The target is the RNA polymerase alpha subunit C-terminal domain-containing protein from Sphingobacteriaceae.

Target sequence: MPYAEIILNTPITGLEFSEEFKRKAMQLGFHSLTGLLEHQPSELLKFPGFGYRMLTEYISFMEKEKLGKYIMP

Starting antibody Fv, numbered sequentially along each chain: VH: QVQLLESGGGLVQPGGSLRLSCAASGFYLERYEMSWVRQAPGKGLEWVSGIQGFAGKTYYADSVKGRFTISRDNSKNTLYLQMNSLRAEDTAVYYCARLELLDGEDYAYLYWGQGTLVTVSS VL: QSVLTQPPSASGTPGQRVTISCSGSSSIIEDNYISWYQQLPGTAPKLLIYKDNKRPSGVPDRFSGSKSGTSASLAISGLQSEDEADYYCSAYDESLSRAVFGGGTKLTVL

All structures and binding effects here are computed predictions, not measurements.

Q: Heavy A55 in CDR-H2 grazes target L45, while light P56 in CDR-L2 makes no stable contact. Is predicted binding better or worse after A to P at heavy position 55 and P to L at light position 56?

A: Far worse, with no reliable pose. Proline may distort CDR-H2, but neither change is tested alone.

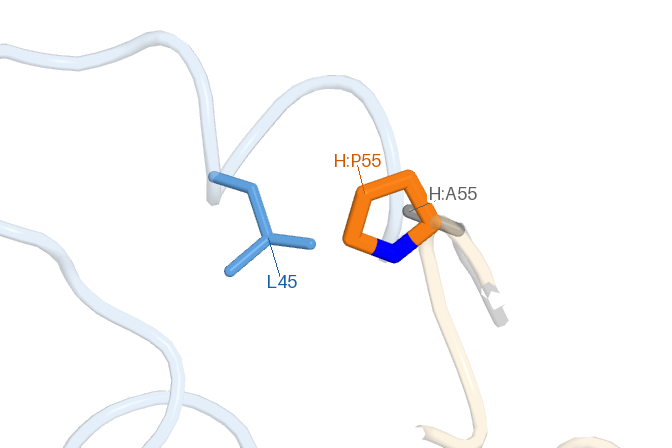
A to P at heavy position 55 near target L45, overlaid on the earlier pose, with old side chains gray, new ones orange and target residues blue. These views use one predicted model apiece and draw its polar contacts as dashes; the text goes by what most predictions agree on, which may be fewer bonds.

Q: Heavy Y107 in CDR-H3 rests against target R53. Is Y to H at position 107 good or bad for predicted binding?

A: Bad. Histidine only brushes target R53 and T56. Its smaller, more polar ring probably covers the arginine less well.

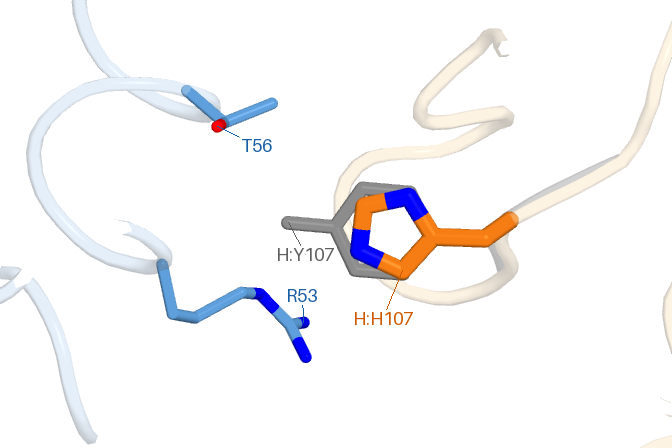
Y to H at heavy position 107, with target R53 and T56.

Q: Heavy R31 in CDR-H1 packs against target I59, forms a salt bridge with E63 and hydrogen-bonds to the G68 backbone. How does R to S at position 31 fare in the prediction?

A: Far worse, and the complex becomes uncertain. Serine presumably lacks the reach and charge to keep these contacts.

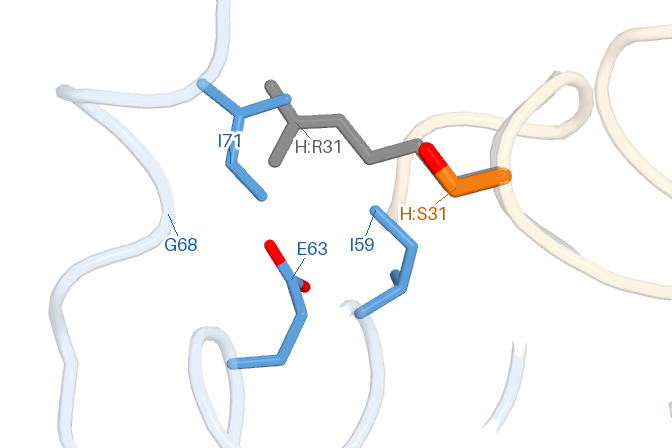
R to S at heavy position 31, overlaid on the earlier pose, with target I59, E63 and G68.

Q: Heavy Y32 in CDR-H1 lightly touches target Y52 and E63. How does Y to K at position 32 affect the computed favourability of binding?

A: It drops sharply, leaving no dependable pose. Such slight contacts do not explain this, though the ring may support the loop.

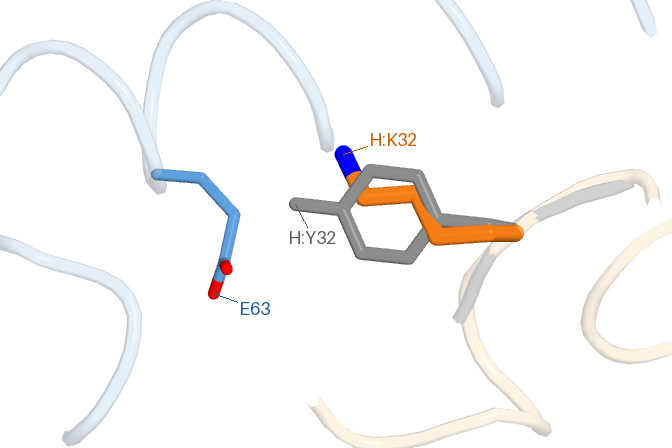
Y to K at heavy position 32, overlaid on the earlier pose, with target E63.

Q: Heavy F54 in CDR-H2 sits against target P41, L55 and I59. Would F to Y at position 54 be preferred for engaging the target?

A: Yes, it is predicted to bind better and becomes the current lead. Tyrosine touches the same hydrophobic residues, so the contacts leave the gain unexplained.

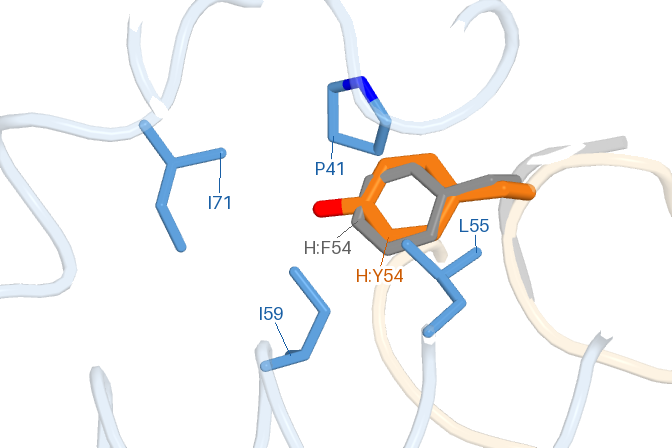
F to Y at heavy position 54, with target P41, L55 and I59.

Q: In CDR-H3, the heavy G104 backbone hydrogen-bonds to target R53, and heavy L110 has no lasting contact. Is predicted binding better or worse after G to N at position 104 and L to A at position 110?

A: Better, and both changes join the current lead. N104 keeps the R53 bond, adds hydrogen bonds to target E57 and the E16 backbone, and packs against E57. A110 stays clear of the target. The new bonds make asparagine the likelier contributor, though it is not tested alone.

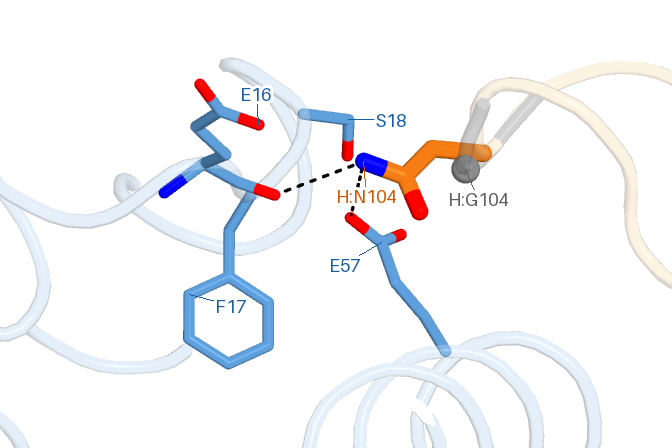
G to N at heavy position 104, with target E16 and E57.

Q: Heavy L101 in CDR-H3 lies against R53, T56 and E57 on a target helix. Is L to S at position 101 good or bad for predicted binding?

A: Very bad, with no convincing pose. Serine is probably too small and polar to replace leucine's packing.

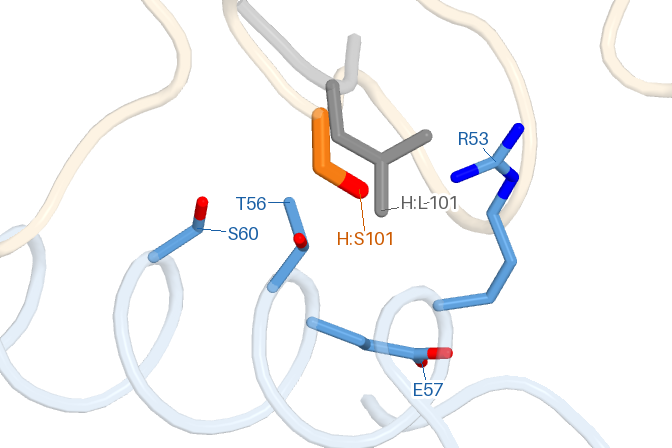
L to S at heavy position 101, with target R53, T56 and E57.

Q: Heavy Y54 covers target P41, L55 and I59, and heavy N104 bonds to target E16, R53 and E57. How does Y to F at position 54 with N to G at position 104 compare with the current lead?

A: It is predicted to fare far worse. F54 keeps the same partners, but G104 merely skims R53 and E57, and heavy R31 stops packing against target G68. Losing asparagine's bonds is the likelier cause.

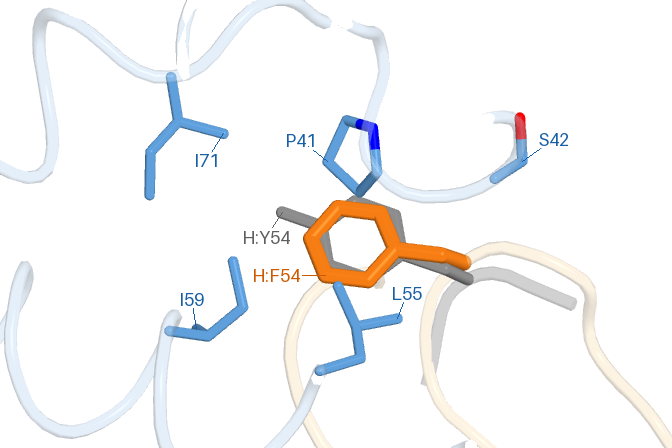
Y to F at heavy position 54, with target P41, L55 and I59.

Q: In the current lead, heavy Y32 hydrogen-bonds to target E63, and heavy Y54 covers the patch around target I59. How is computed binding affected by Y to F at position 32 and Y to E at position 54?

A: It weakens greatly, and no pose can be trusted. Phenylalanine lacks the bonding hydroxyl, while glutamate brings charge to a hydrophobic surface. Either could be responsible.

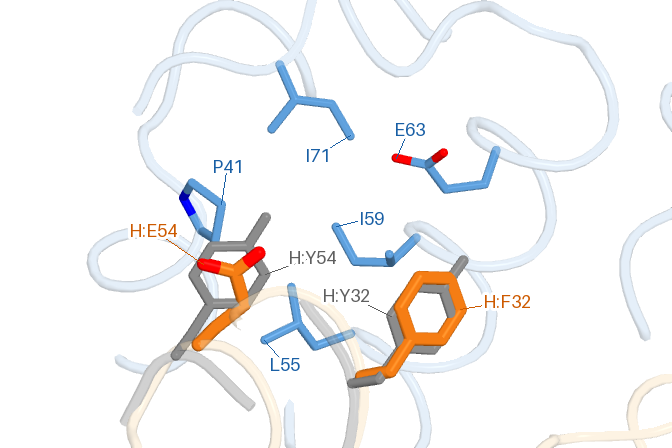
Y to F at heavy position 32 and Y to E at heavy position 54, with target P41, L55, I59 and E63.

Q: Heavy N104 bonds to target E16, R53 and E57. Would N to E at position 104 be preferred over the current lead?

A: No, the lead is predicted to bind far better, and this design has no reliable pose. Glutamate cannot donate hydrogen bonds as the amide does, and target E16 and E57 probably repel it.

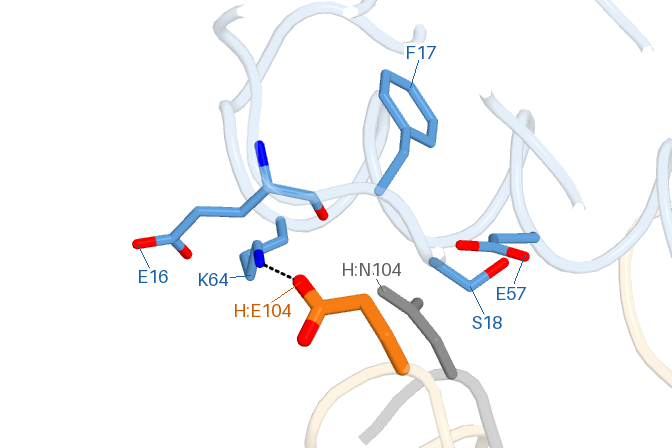
N to E at heavy position 104, with target E16 and E57.

Q: Heavy E33 in CDR-H1 now just grazes target Y52, and the heavy E105 backbone in CDR-H3 bonds to target R53. Is predicted binding better or worse after E to R at position 33 and E to D at position 105?

A: Much worse, with the pose left in doubt. Arginine's bulk and reversed charge may be disruptive, but aspartate could also shift CDR-H3.

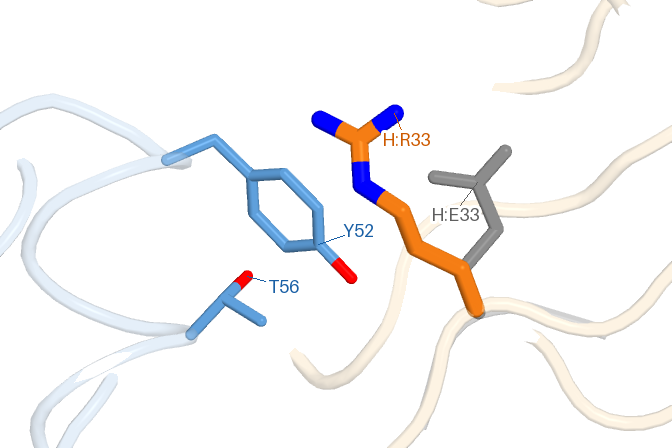
E to R at heavy position 33, overlaid on the earlier pose, with target Y52 and T56.

Q: Heavy Y54 contacts target P41, L55 and I59, while heavy D106 in CDR-H3 has no steady partner on the target. Are Y to V at position 54 and D to L at position 106 good or bad for predicted binding?

A: Very bad, yielding no credible pose. Valine may be too short to span the patch, although the change at 106 could also matter.

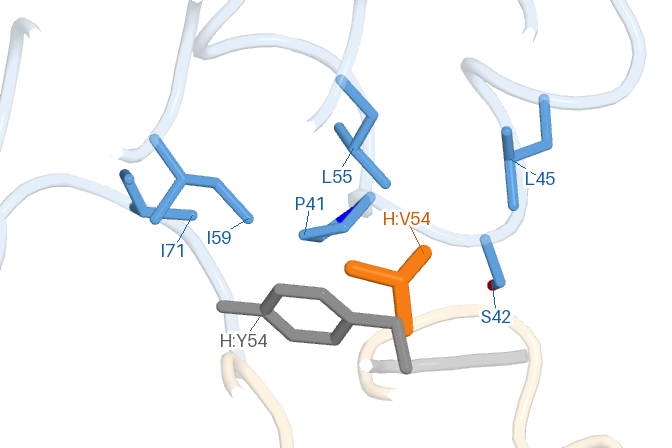
Y to V at heavy position 54, with target P41, L55 and I59.

Q: Heavy L101 packs against target R53, T56 and E57. How does L to Y at position 101 fare in the prediction?

A: Far worse. Tyrosine keeps T56 and E57 and gains a backbone hydrogen bond with target S60, but leaves R53. Heavy N104 loses its bonds to R53 and E57, and heavy Y107 comes off R53, suggesting that the bulky ring displaces the loop.

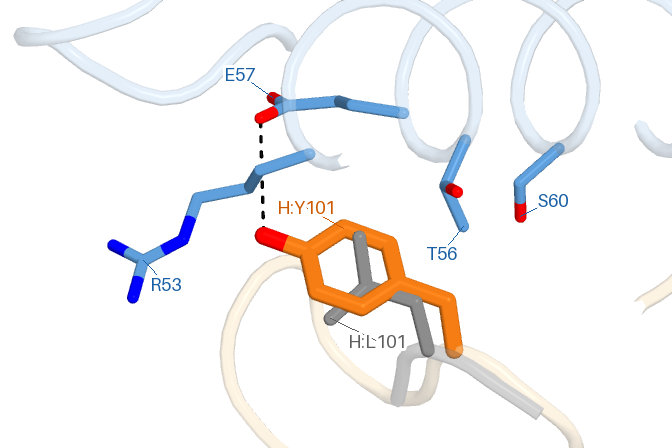
L to Y at heavy position 101, with target R53, T56, E57 and S60.

Q: Heavy Y32 bonds to target E63, and heavy L101 meets target R53, T56 and E57. How is computed binding affected by Y to V at position 32 and L to F at position 101?

A: It falls steeply. V32 loses the bond and only brushes target Y52. F101 keeps leucine's partners, yet heavy N104 again loses its R53 and E57 bonds, and heavy R31 leaves target I59. Crowding at 101 is plausible, but both changes may contribute.

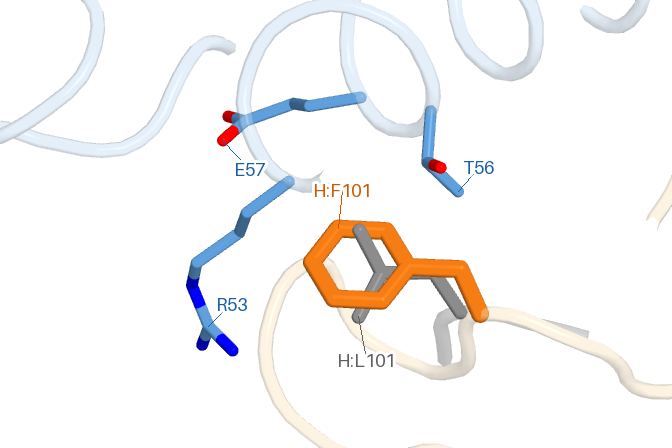
L to F at heavy position 101, with target R53, T56 and E57.

Q: Heavy E33 skims target Y52, and heavy L101 rests on target R53, T56 and E57. Would E to F at position 33 with L to E at position 101 be preferred?

A: No, predicted binding is far worse, with no dependable pose. Glutamate may be repelled by target E57, and phenylalanine may crowd target Y52, but their effects cannot be separated.

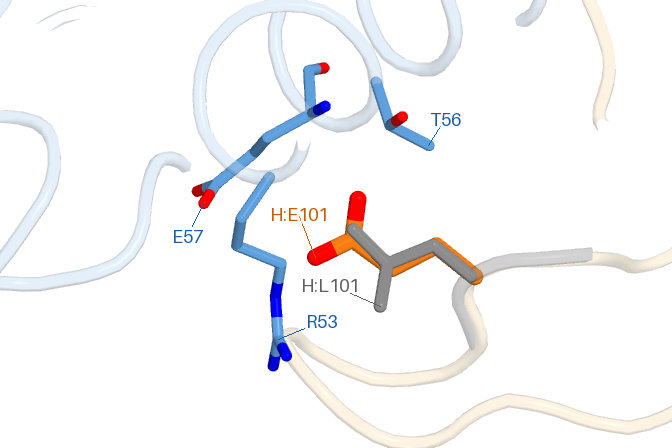
L to E at heavy position 101, overlaid on the earlier pose, with target R53, T56 and E57.

Q: Heavy L101 sits between target R53 and E57, also touching T56. Is predicted binding better or worse after L to R at position 101?

A: Far worse. Arginine packs against T56 and E57, forms a salt bridge with E57, and bonds to T56 and, through a backbone hydrogen bond, S60. Heavy Y107 also gains a bond to T56. However, the new charge lies near target R53, heavy N104 loses its R53 and E57 bonds, and heavy R31 leaves target I59. Repulsion and crowding apparently outweigh the gains.

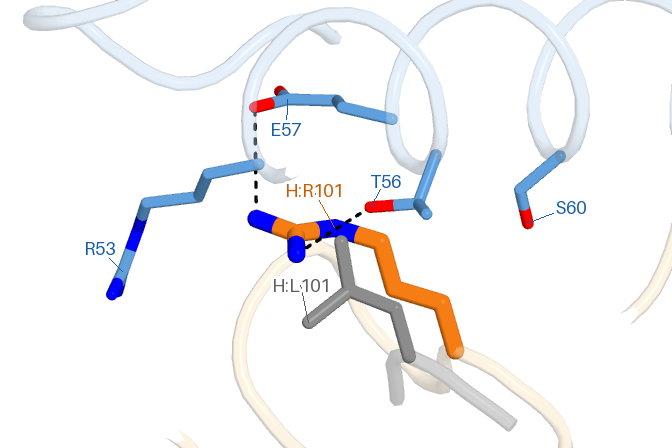
L to R at heavy position 101, with target R53, T56, E57 and S60.

Q: Heavy Y54 covers target P41, L55 and I59, and heavy Y107 now packs against target R53 and T56. Is Y to F at both positions 54 and 107 good or bad for predicted binding?

A: Good, and both changes enter the current lead. F107 keeps its partners, F54 keeps P41 and I59, and light E94 in CDR-L3 stops packing against R53. These contacts do not explain the gain, though neither hydroxyl appears essential.

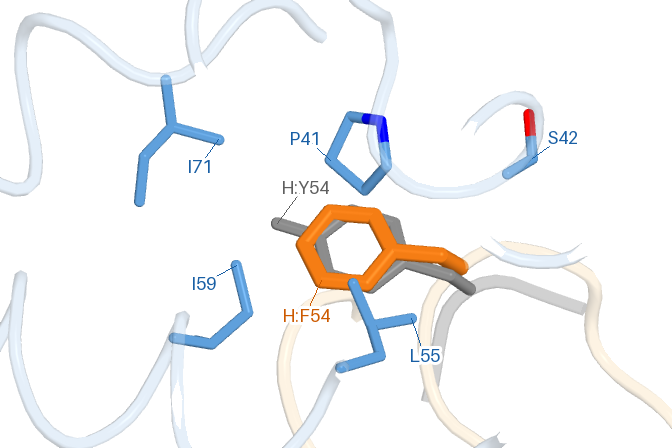
Y to F at heavy position 54, with target P41, L55 and I59.

Q: Heavy R31 packs against target I59, G68 and I71, retaining its E63 salt bridge and G68 bond. The heavy G53 backbone in CDR-H2 bonds to target Y52. How does R to I at position 31 with G to A at position 53 fare?

A: Worse, by prediction. I31 packs against target I59, E63 and M72 without arginine's polar links, and A53 keeps its bond. Heavy Y28 gains target M72 and heavy F54 gains I71, but heavy E33 loses Y52 and heavy F107 loses R53. The extra packing seems not to cover the losses from this pair.

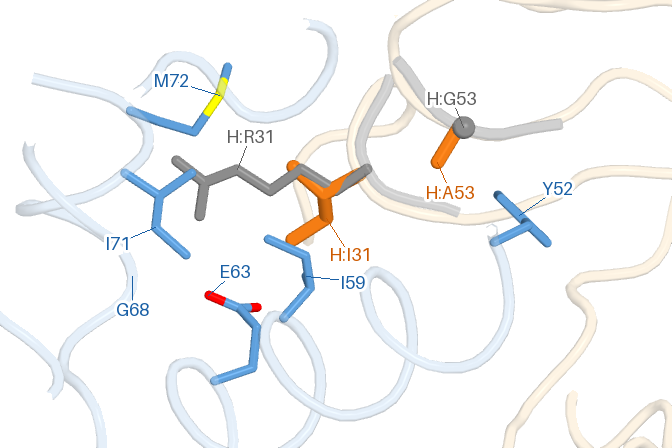
R to I at heavy position 31 and G to A at heavy position 53, with target Y52, I59, E63 and M72.

The best design carries G to N at position 104, Y to F at position 107 and L to A at position 110, all heavy, with position 54 back to F. It is predicted to bind far better than the start, with a confidently modelled interface.

Final sequence: VH: QVQLLESGGGLVQPGGSLRLSCAASGFYLERYEMSWVRQAPGKGLEWVSGIQGFAGKTYYADSVKGRFTISRDNSKNTLYLQMNSLRAEDTAVYYCARLELLDNEDFAYAYWGQGTLVTVSS VL: QSVLTQPPSASGTPGQRVTISCSGSSSIIEDNYISWYQQLPGTAPKLLIYKDNKRPSGVPDRFSGSKSGTSASLAISGLQSEDEADYYCSAYDESLSRAVFGGGTKLTVL

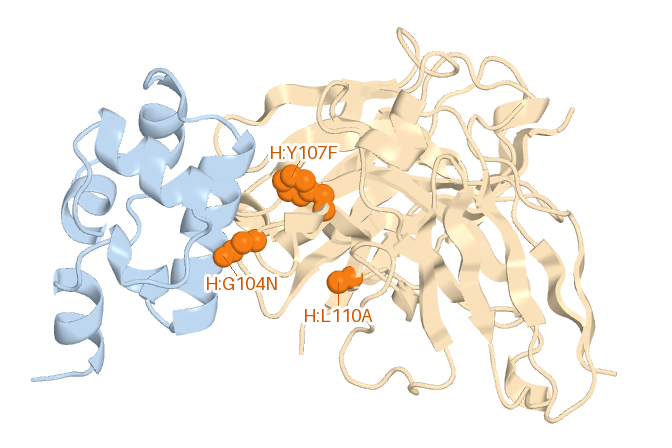
The final complex, with the target pale blue, the binder pale orange and side chains differing from the start as orange spheres.

The predictions favor arginine at heavy 31 and tyrosine at heavy 32 facing target E63, and phenylalanine or tyrosine at heavy 54 over target P41 and I59. Along target R53, T56 and E57, they favor leucine at heavy 101, asparagine's neutral amide at heavy 104 and a six-membered aromatic ring at heavy 107. The best design also keeps heavy E33, Q52 and G53 around target Y52, and the salt bridge from light E94 to target R53.

They disfavor serine at heavy 31, lysine at 32, glutamate at 104, histidine at 107, and small, bulky or charged replacements at 101. New contacts count for little in these models when they cost the hydrogen bonds of heavy N104.